# Varying an antibody Fv against PTS lactose/cellobiose transporter subunit IIA

The target was subunit IIA of a bacterial PTS lactose/cellobiose transporter. The site lay on its helices, which presented a mixture of charged, polar and hydrophobic side chains. All structures and binding effects here were computed, and none were measured.

Target: MFADEELVMELLVNAGQARSDAMEAIRCAGQKDWQGATQLMASSESACLQAHKIQTALISQDEGCGKIKVNLILIHAQDHLMNAILCQDLAREIISLRKELHA

Starting Fv, the initial running best: VH: QVQLQQSGAEVKKPGESLKISCKGSGYLSTYFRRGWVRQMPGKGLEWMGIISPANSVSRYSPSFQGQVTISADKSISTAYMQWSSLKASDTAMYYCARVIFVIDEYGGIYPPYALDIWGQGTMVTVSS VL: DIQMTQSPSTLSASVGDRVTITCRASQSIDDELAWYQQKPGKAPKLLIYQASNLLSGVPSRFSGSESGTEFTLTISSLQPDDFATYYCQQNYYSSRTFGQGTKLEIK

Here is the predicted structure of the unmutated complex.
Amino acid sequence: MFADEELVMELLVNAGQARSDAMEAIRCAGQKDWQGATQLMASSESACLQAHKIQTALISQDEGCGKIKVNLILIHAQDHLMNAILCQDLAREIISLRKELHA
Amino acid sequence: QVQLQQSGAEVKKPGESLKISCKGSGYLSTYFRRGWVRQMPGKGLEWMGIISPANSVSRYSPSFQGQVTISADKSISTAYMQWSSLKASDTAMYYCARVIFVIDEYGGIYPPYALDIWGQGTMVTVSS
Amino acid sequence: DIQMTQSPSTLSASVGDRVTITCRASQSIDDELAWYQQKPGKAPKLLIYQASNLLSGVPSRFSGSESGTEFTLTISSLQPDDFATYYCQQNYYSSRTFGQGTKLEIK
């Protein structure tokens, strides 16, 4: 069976929000808005948590034996989630660098 | 079809509290962020803040920080704005709007922060 | 804080005219600029996001462009339905600042 379309779209939305919040946190740090940067990184992490719950649900439905048929939309959604996670890691480093520059 | 329905017009006196609502319906409405925009009579648009109903994380415009409370209830896909003590200067139209849902050039769904679906507005009048 | 300055404040034009409205940012906002149309008594309506991307369902006579910190909304051939107030909004910084508006009046 294919993954539920709503779950795949929900994964995409949360991945996009996670990346967007991380990028905005970088911009806050550029303006010395450290509280804003912290809040946006927390929001980014919350969106990733929701996306991870969806992944866990899909993994459970697959039962480790391929019950979920993989299609291009599902692969695409996973790519965006992985990109969002990488973006978060880099955003944390950039924010730390900006704090150091203004210390 | 995604729609935002705001609560009805309010007539209040200074010092009273108020909570207005913005209910989302339609595909994935729980996950779309809601922005709040004020328009004072005869004036332009002012950004107030944003909330994600899914996790209740909010951010305020510096001009409105501490003046209002933005909150959400995920179970009914509803965002709220609340005043603890209204002032006559709070008389305005208050719009709730969805941050646009766009597929970008990489095929991702990113919120480019523009506001594509608007509620009808809630007129709040505060007078003695 | 970033300021968004629209010009002109009021513009009178005839049906069929080419109309240009300008929005200038006080500092770089990349392409993160949206344009809205608002008619009296109605909620605003999104026309353009990210400077030049026309929202689906918006007539093709509307277009947006950018040069540095200057952003332009163009209506190529003005129609009676285009009488409204137009606002720009920057979305690069979290303040998400609106311009003060341009009222387009049809002669």

H: and L: mark the binder's heavy and light chains, and unprefixed residues belong to the target. Numbering is sequential along each chain.

## H:Y31K, H:R59K and H:Y106K

H:Y31 hydrogen-bonded to E10, H:R59 formed a salt bridge with D33 and lay against L40, and H:Y106 grazed H76 and H80. Three lysines in their place made no difference to predicted binding, and the start remained the running best. H:K31 paired with E10, H:K59 kept arginine's contacts, and H:K106 found no steady partner, suggesting an even exchange.

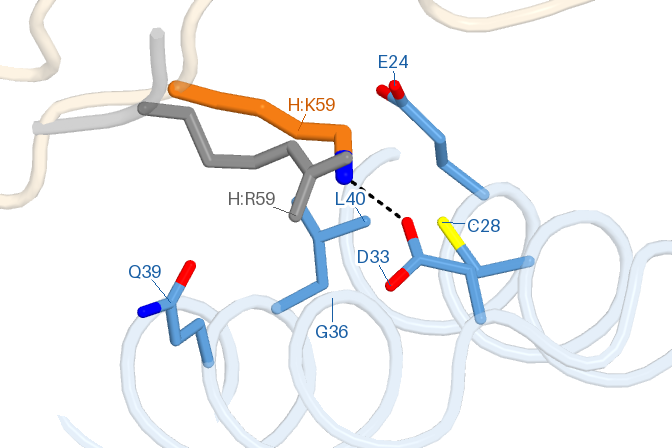
H:R59K near D33 and L40, with the old side chain gray, the new one orange and target residues blue. These views use one predicted model apiece and draw its polar contacts as dashes; the text counts only contacts that most of the models share.

## H:L28N and L:R96T

H:L28 rested on M9, and L:R96 formed a salt bridge with E24. The changes to asparagine and threonine hurt predicted binding severely. The variant could not be placed reliably, but removing both a hydrophobic contact and a charge pair was a plausible cause.

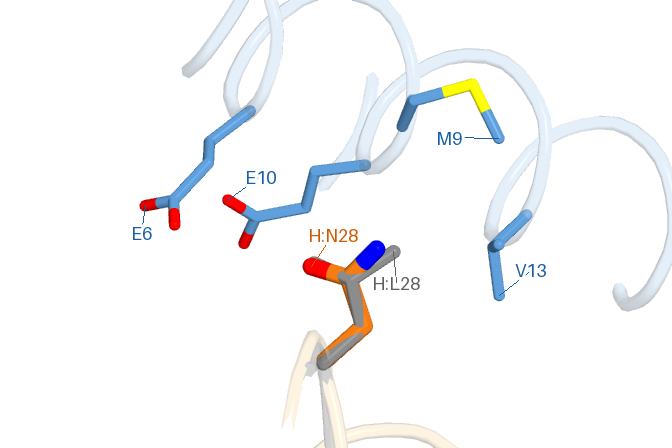
H:L28N near M9 and E10, overlaid on the earlier design's pose.

## H:V57H and H:Y113H

H:V57 sat against S43, while H:Y113 hydrogen-bonded to S20 and E24. Two histidines left the modelled complex about as stable, and neither was kept. H:H57 reached A42 as well as S43, perhaps offsetting H:H113, which only brushed tyrosine's partners.

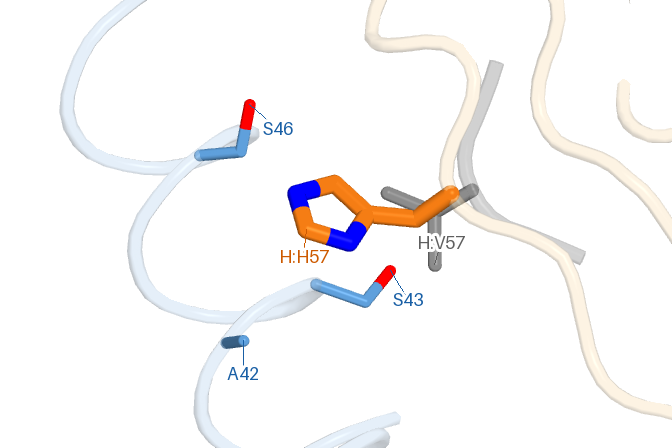
H:V57H beside A42, S43 and S46.

## H:Y31W, L:Y92T and L:R96L

H:Y31 bonded to E10 and Q17, L:Y92 lay against R27, and L:R96 paired with E24. The variant was predicted to bind far worse. Its pose was uncertain, though leucine, like threonine before it, could not have balanced E24's charge.

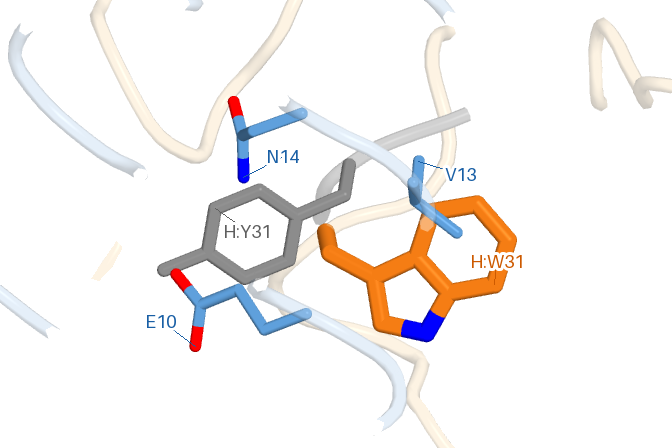
H:Y31W beside E10, V13 and N14.

## H:Y31F, H:Y113D and L:Y92V

These tyrosines had contacted E10, E24 and R27 respectively. Replacing all three hurt predicted binding badly, leaving no dependable pose. Phenylalanine lacked the hydrogen-bonding hydroxyl, and aspartate may have been repelled by nearby D21 and E24.

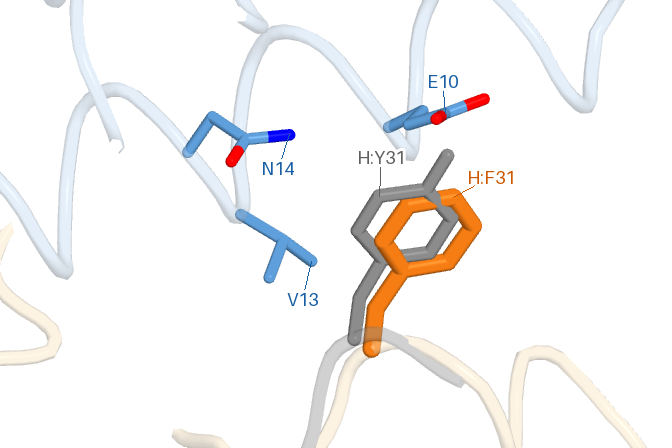
H:Y31F near E10 and V13, overlaid on the earlier design's pose.

## H:R33V, H:Y110L and H:Y113R

H:R33 lay along Q17 and paired with D21, H:Y110 had no steady contact, and H:Y113 bonded to S20 and E24. Together the changes greatly destabilized the modelled complex. No trustworthy pose emerged; the added arginine apparently could not compensate for what was removed.

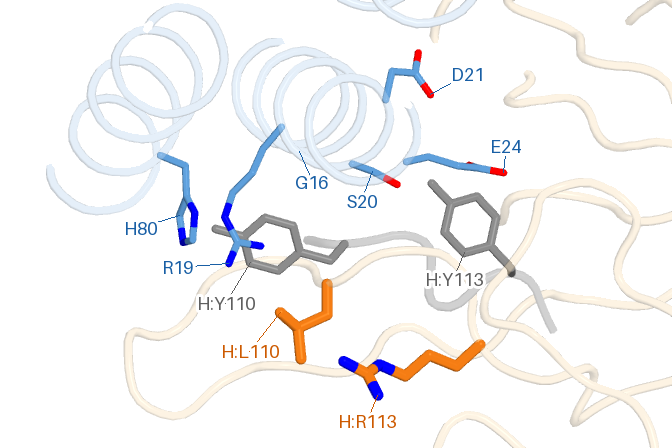
H:Y113R and H:Y110L near S20, D21, E24 and H80.

## H:R33Q and H:Y113D

H:R33 and H:Y113 had engaged the acids D21 and E24. With glutamine and aspartate, the binder was predicted to bind worse. Its placement was unresolved, but losing a positive charge and adding a negative one probably suited this acidic patch poorly.

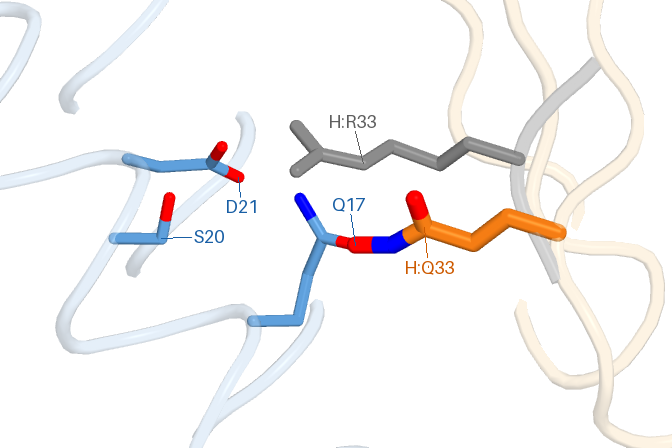
H:R33Q beside Q17, S20 and D21.

## H:R33N and H:Y113I

The same salt bridge to D21 and hydrogen bonds to S20 and E24 were at stake. These changes hurt predicted binding greatly, again without a reliable pose. Every H:R33 replacement had fared poorly, suggesting that its charge mattered, although H:Y113 had always changed too.

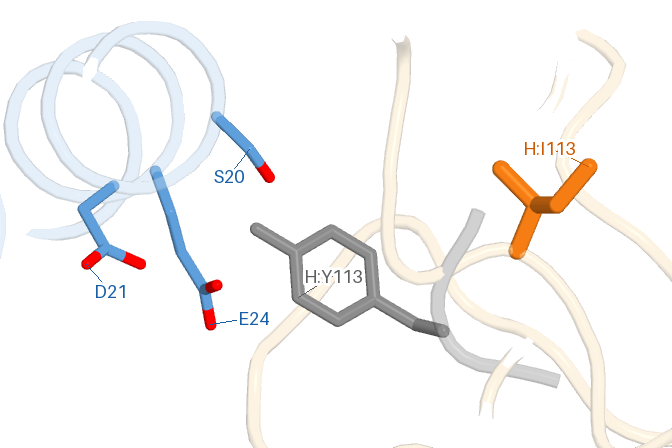
H:Y113I beside S20, D21 and E24.

## H:G107S and L:Y93M

The H:G107 backbone bonded to H76, and L:Y93 touched Q31. The changes left the modelled complex's stability essentially unchanged, so the start still stood. Methionine spread across R27, C28 and Q31, possibly balancing the loss of the H76 bond and of H:N55's contact with S46.

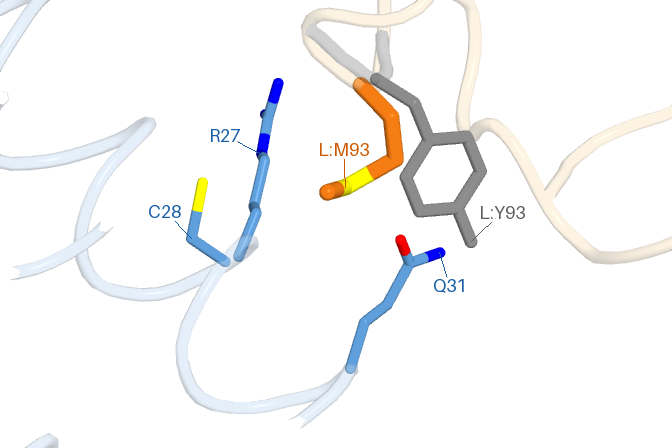
L:Y93M beside R27, C28 and Q31.

## H:Y31V and H:G108Y

H:Y31 bonded to E10 and Q17, while H:G108 offered H80 only a backbone hydrogen bond. The variant was predicted to bind better and became the running best. Valine nestled against E10 and V13, tyrosine covered R19 and H80, and H:K74 gained a salt bridge with E10. Added packing probably outweighed the lost hydrogen bonds, though neither change was tried alone.

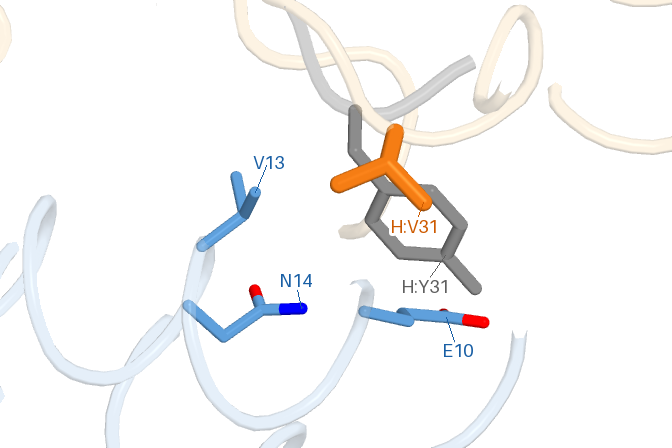
H:Y31V beside E10, V13 and N14.

## H:L28Y, L:Y92Q and L:S94K

H:L28 touched M9, L:Y92 lay against R27, and the L:S94 backbone bonded to E24. These changes hurt predicted binding. H:Y28 gained a hydrogen bond to E5 and L:K94 a salt bridge with D33, but glutamine held R27 only through its backbone. Lost packing there, or the lost E24 bond, may have cost more.

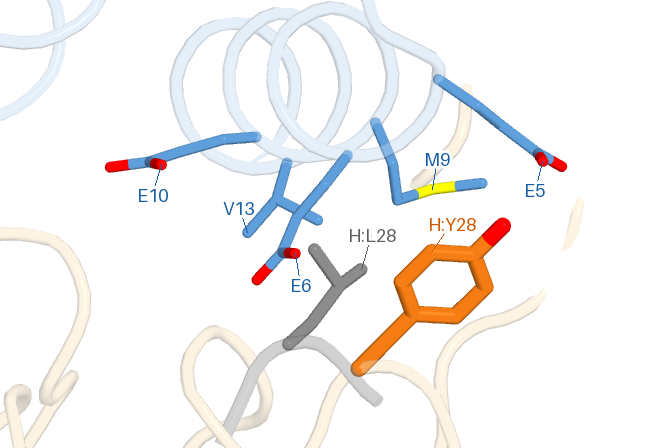
H:L28Y beside E5, E6 and M9.

## H:V31R and H:Y110F

H:V31 sat against E10 and V13, while H:Y110 had no lasting partner. The changes destabilized the modelled complex. Phenylalanine likewise found no partner, and arginine paired with E10 but gave up V13. As with lysine earlier, a salt bridge here brought no evident gain, perhaps because exposed charges are already well solvated.

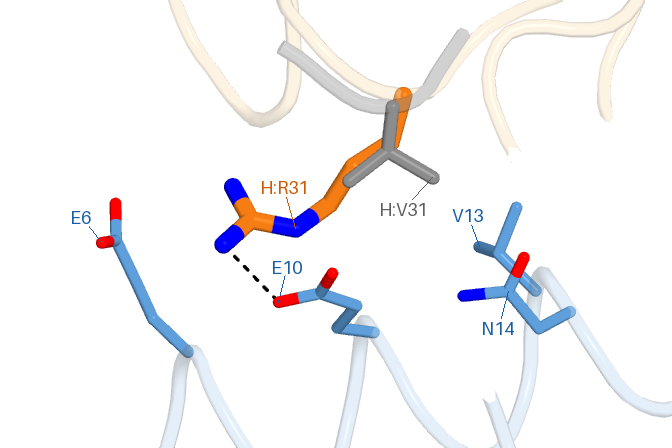
H:V31R beside E10 and V13.

## H:Y27D, H:L28I and H:Y108N

H:Y27 contacted E5 and E6, H:L28 touched M9, and H:Y108 covered R19 and H80. The variant was expected to bind worse. Isoleucine retained M9, but aspartate put a negative charge beside E6, and asparagine lost R19. Repulsion and reduced packing were both plausible causes.

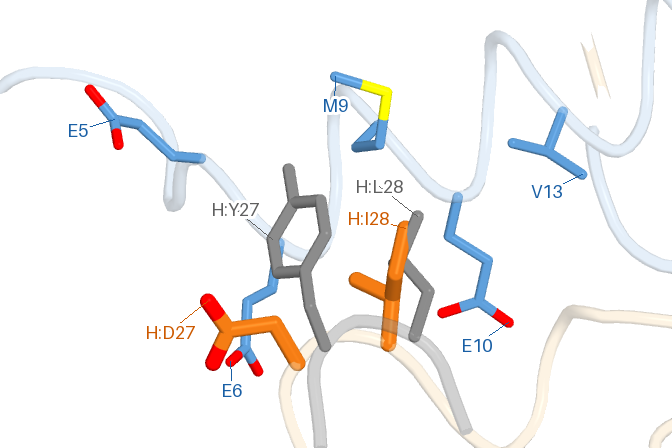
H:L28I and H:Y27D near E5, E6 and M9.

## H:Y27H, H:S52W and H:Y108G

H:Y27 bonded to E5, H:S52 skimmed Q17, and H:Y108 rested on R19 and H80. The changes hurt predicted binding. Tryptophan gained packing and a hydrogen bond with Q17, but histidine lost E5 and glycine scarcely reached H80. This again hinted that the ring at H:108 was useful.

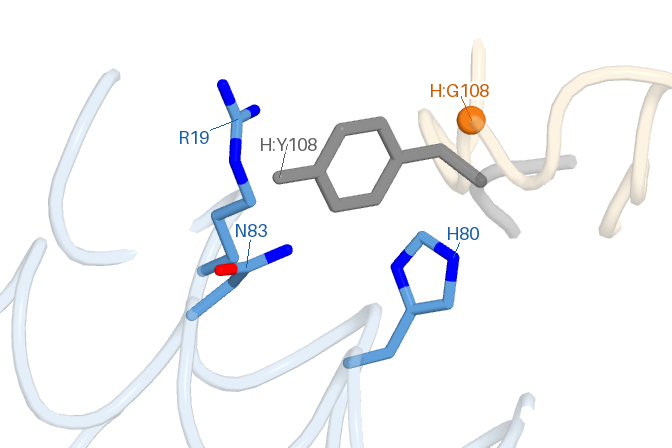
H:Y108G near R19, H80 and N83.

## H:L28S and H:Y110H

H:L28 leaned on M9, and H:Y110 made no consistent contact. The changes made the modelled complex less stable. Histidine stayed unengaged and serine hardly reached E6 or M9, so lost hydrophobic contact was the simplest explanation.

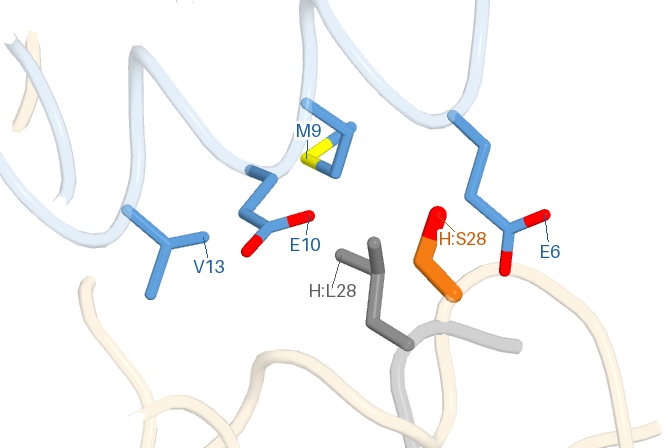
H:L28S near E6 and M9.

## H:Y106H and L:Y92N

H:Y106 grazed H76, and L:Y92 both packed against R27 and bonded to it through the backbone. The variant was predicted to bind worse. Histidine still grazed H76, while asparagine kept only the backbone bond, and L:S94 lost its bond to E24. The aromatic ring probably gave R27 a surface that a small amide could not.

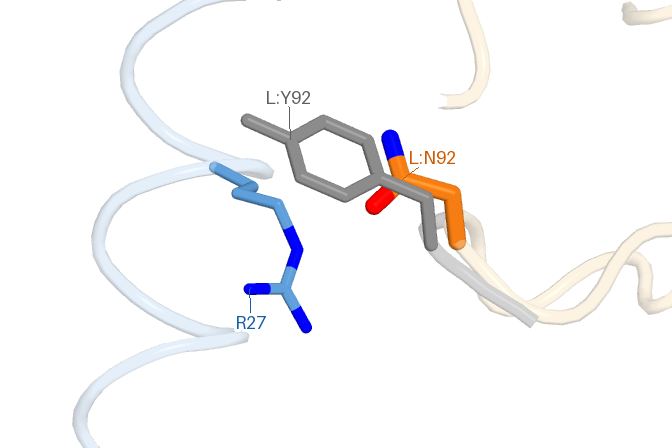
L:Y92N beside R27.

## H:P111I and L:S95P

H:P111 touched G16 and S20, while L:S95 had no steady contact. The changes helped predicted binding, and both joined the running best. Isoleucine packed against Q17 and S20 and made a backbone hydrogen bond to S20, plausibly through the amide hydrogen that proline lacks. L:P95 stayed out of contact but may have stiffened its loop, since L:S94 gained a hydrogen bond to E24. L:E32 also paired with R27.

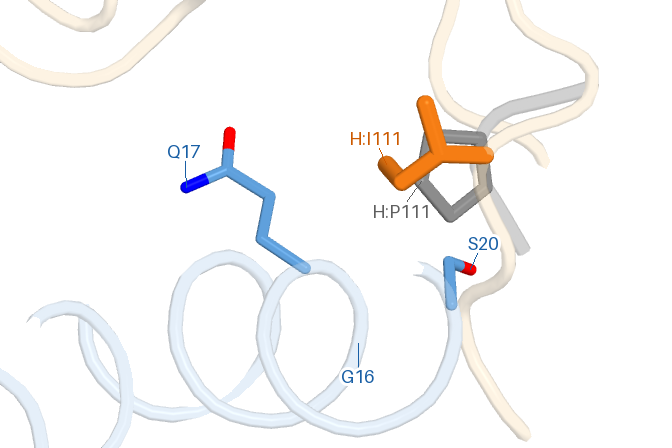
H:P111I beside G16, Q17 and S20.

## H:N55D, H:V57I and H:Y113H

H:N55 bonded to S46, H:V57 touched S43, and H:Y113 now lay against S20 and bonded to D21. The changes stabilized the modelled complex and were all kept. Aspartate retained S46 and reached Q50, isoleucine stayed on S43, and histidine bonded to S20, while H:I111 lost its bond there. A closer fit along S43 to Q50 may have helped, but the contacts did not single out a cause.

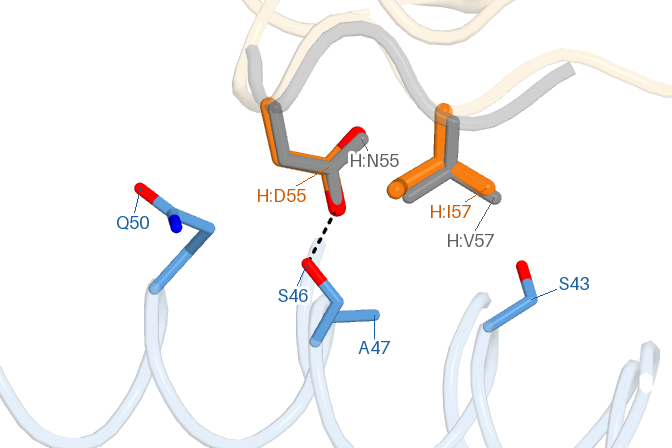
H:N55D and H:V57I beside S43, S46 and Q50.

## The overall best design

That variant was the overall best, with a confidently modelled interface and far better predicted binding than the start. It carried H:Y31V, H:N55D, H:V57I, H:G108Y, H:P111I, H:Y113H and L:S95P.

Final Fv: VH: QVQLQQSGAEVKKPGESLKISCKGSGYLSTVFRRGWVRQMPGKGLEWMGIISPADSISRYSPSFQGQVTISADKSISTAYMQWSSLKASDTAMYYCARVIFVIDEYGYIYIPHALDIWGQGTMVTVSS VL: DIQMTQSPSTLSASVGDRVTITCRASQSIDDELAWYQQKPGKAPKLLIYQASNLLSGVPSRFSGSESGTEFTLTISSLQPDDFATYYCQQNYYSPRTFGQGTKLEIK

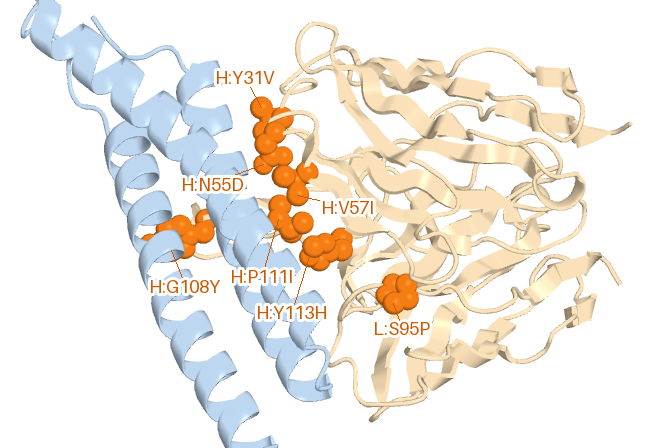
The whole final complex, with the target pale blue, the binder pale orange and side chains that differ from the start as orange spheres.

## What this target wants from a binder

Because changes always came in groups, preferences at single positions remained inferences. The predictions favored hydrophobic packing along the helix from M9 to S20, supplied by H:Y27, H:L28, H:V31, H:F101, H:I109 and H:I111. They also favored aromatic rings at H:108, against H76 and H80, and at L:92, against R27.

The favored designs kept positive charges opposite the central acids, H:R33 at D21 and L:R96 at E24, with L:E32 meeting R27 in the later ones. They placed small hydrogen-bonding side chains at H:55 for S46 and L:94 for E24, a branched hydrophobe at H:57 for S43, and tyrosine or histidine at H:113 for S20.

The predictions argued against removing those two arginines, putting aspartate at H:27 or H:113 near the target's acids, shrinking H:L28, H:Y108 or L:Y92, and trading packing for a peripheral salt bridge.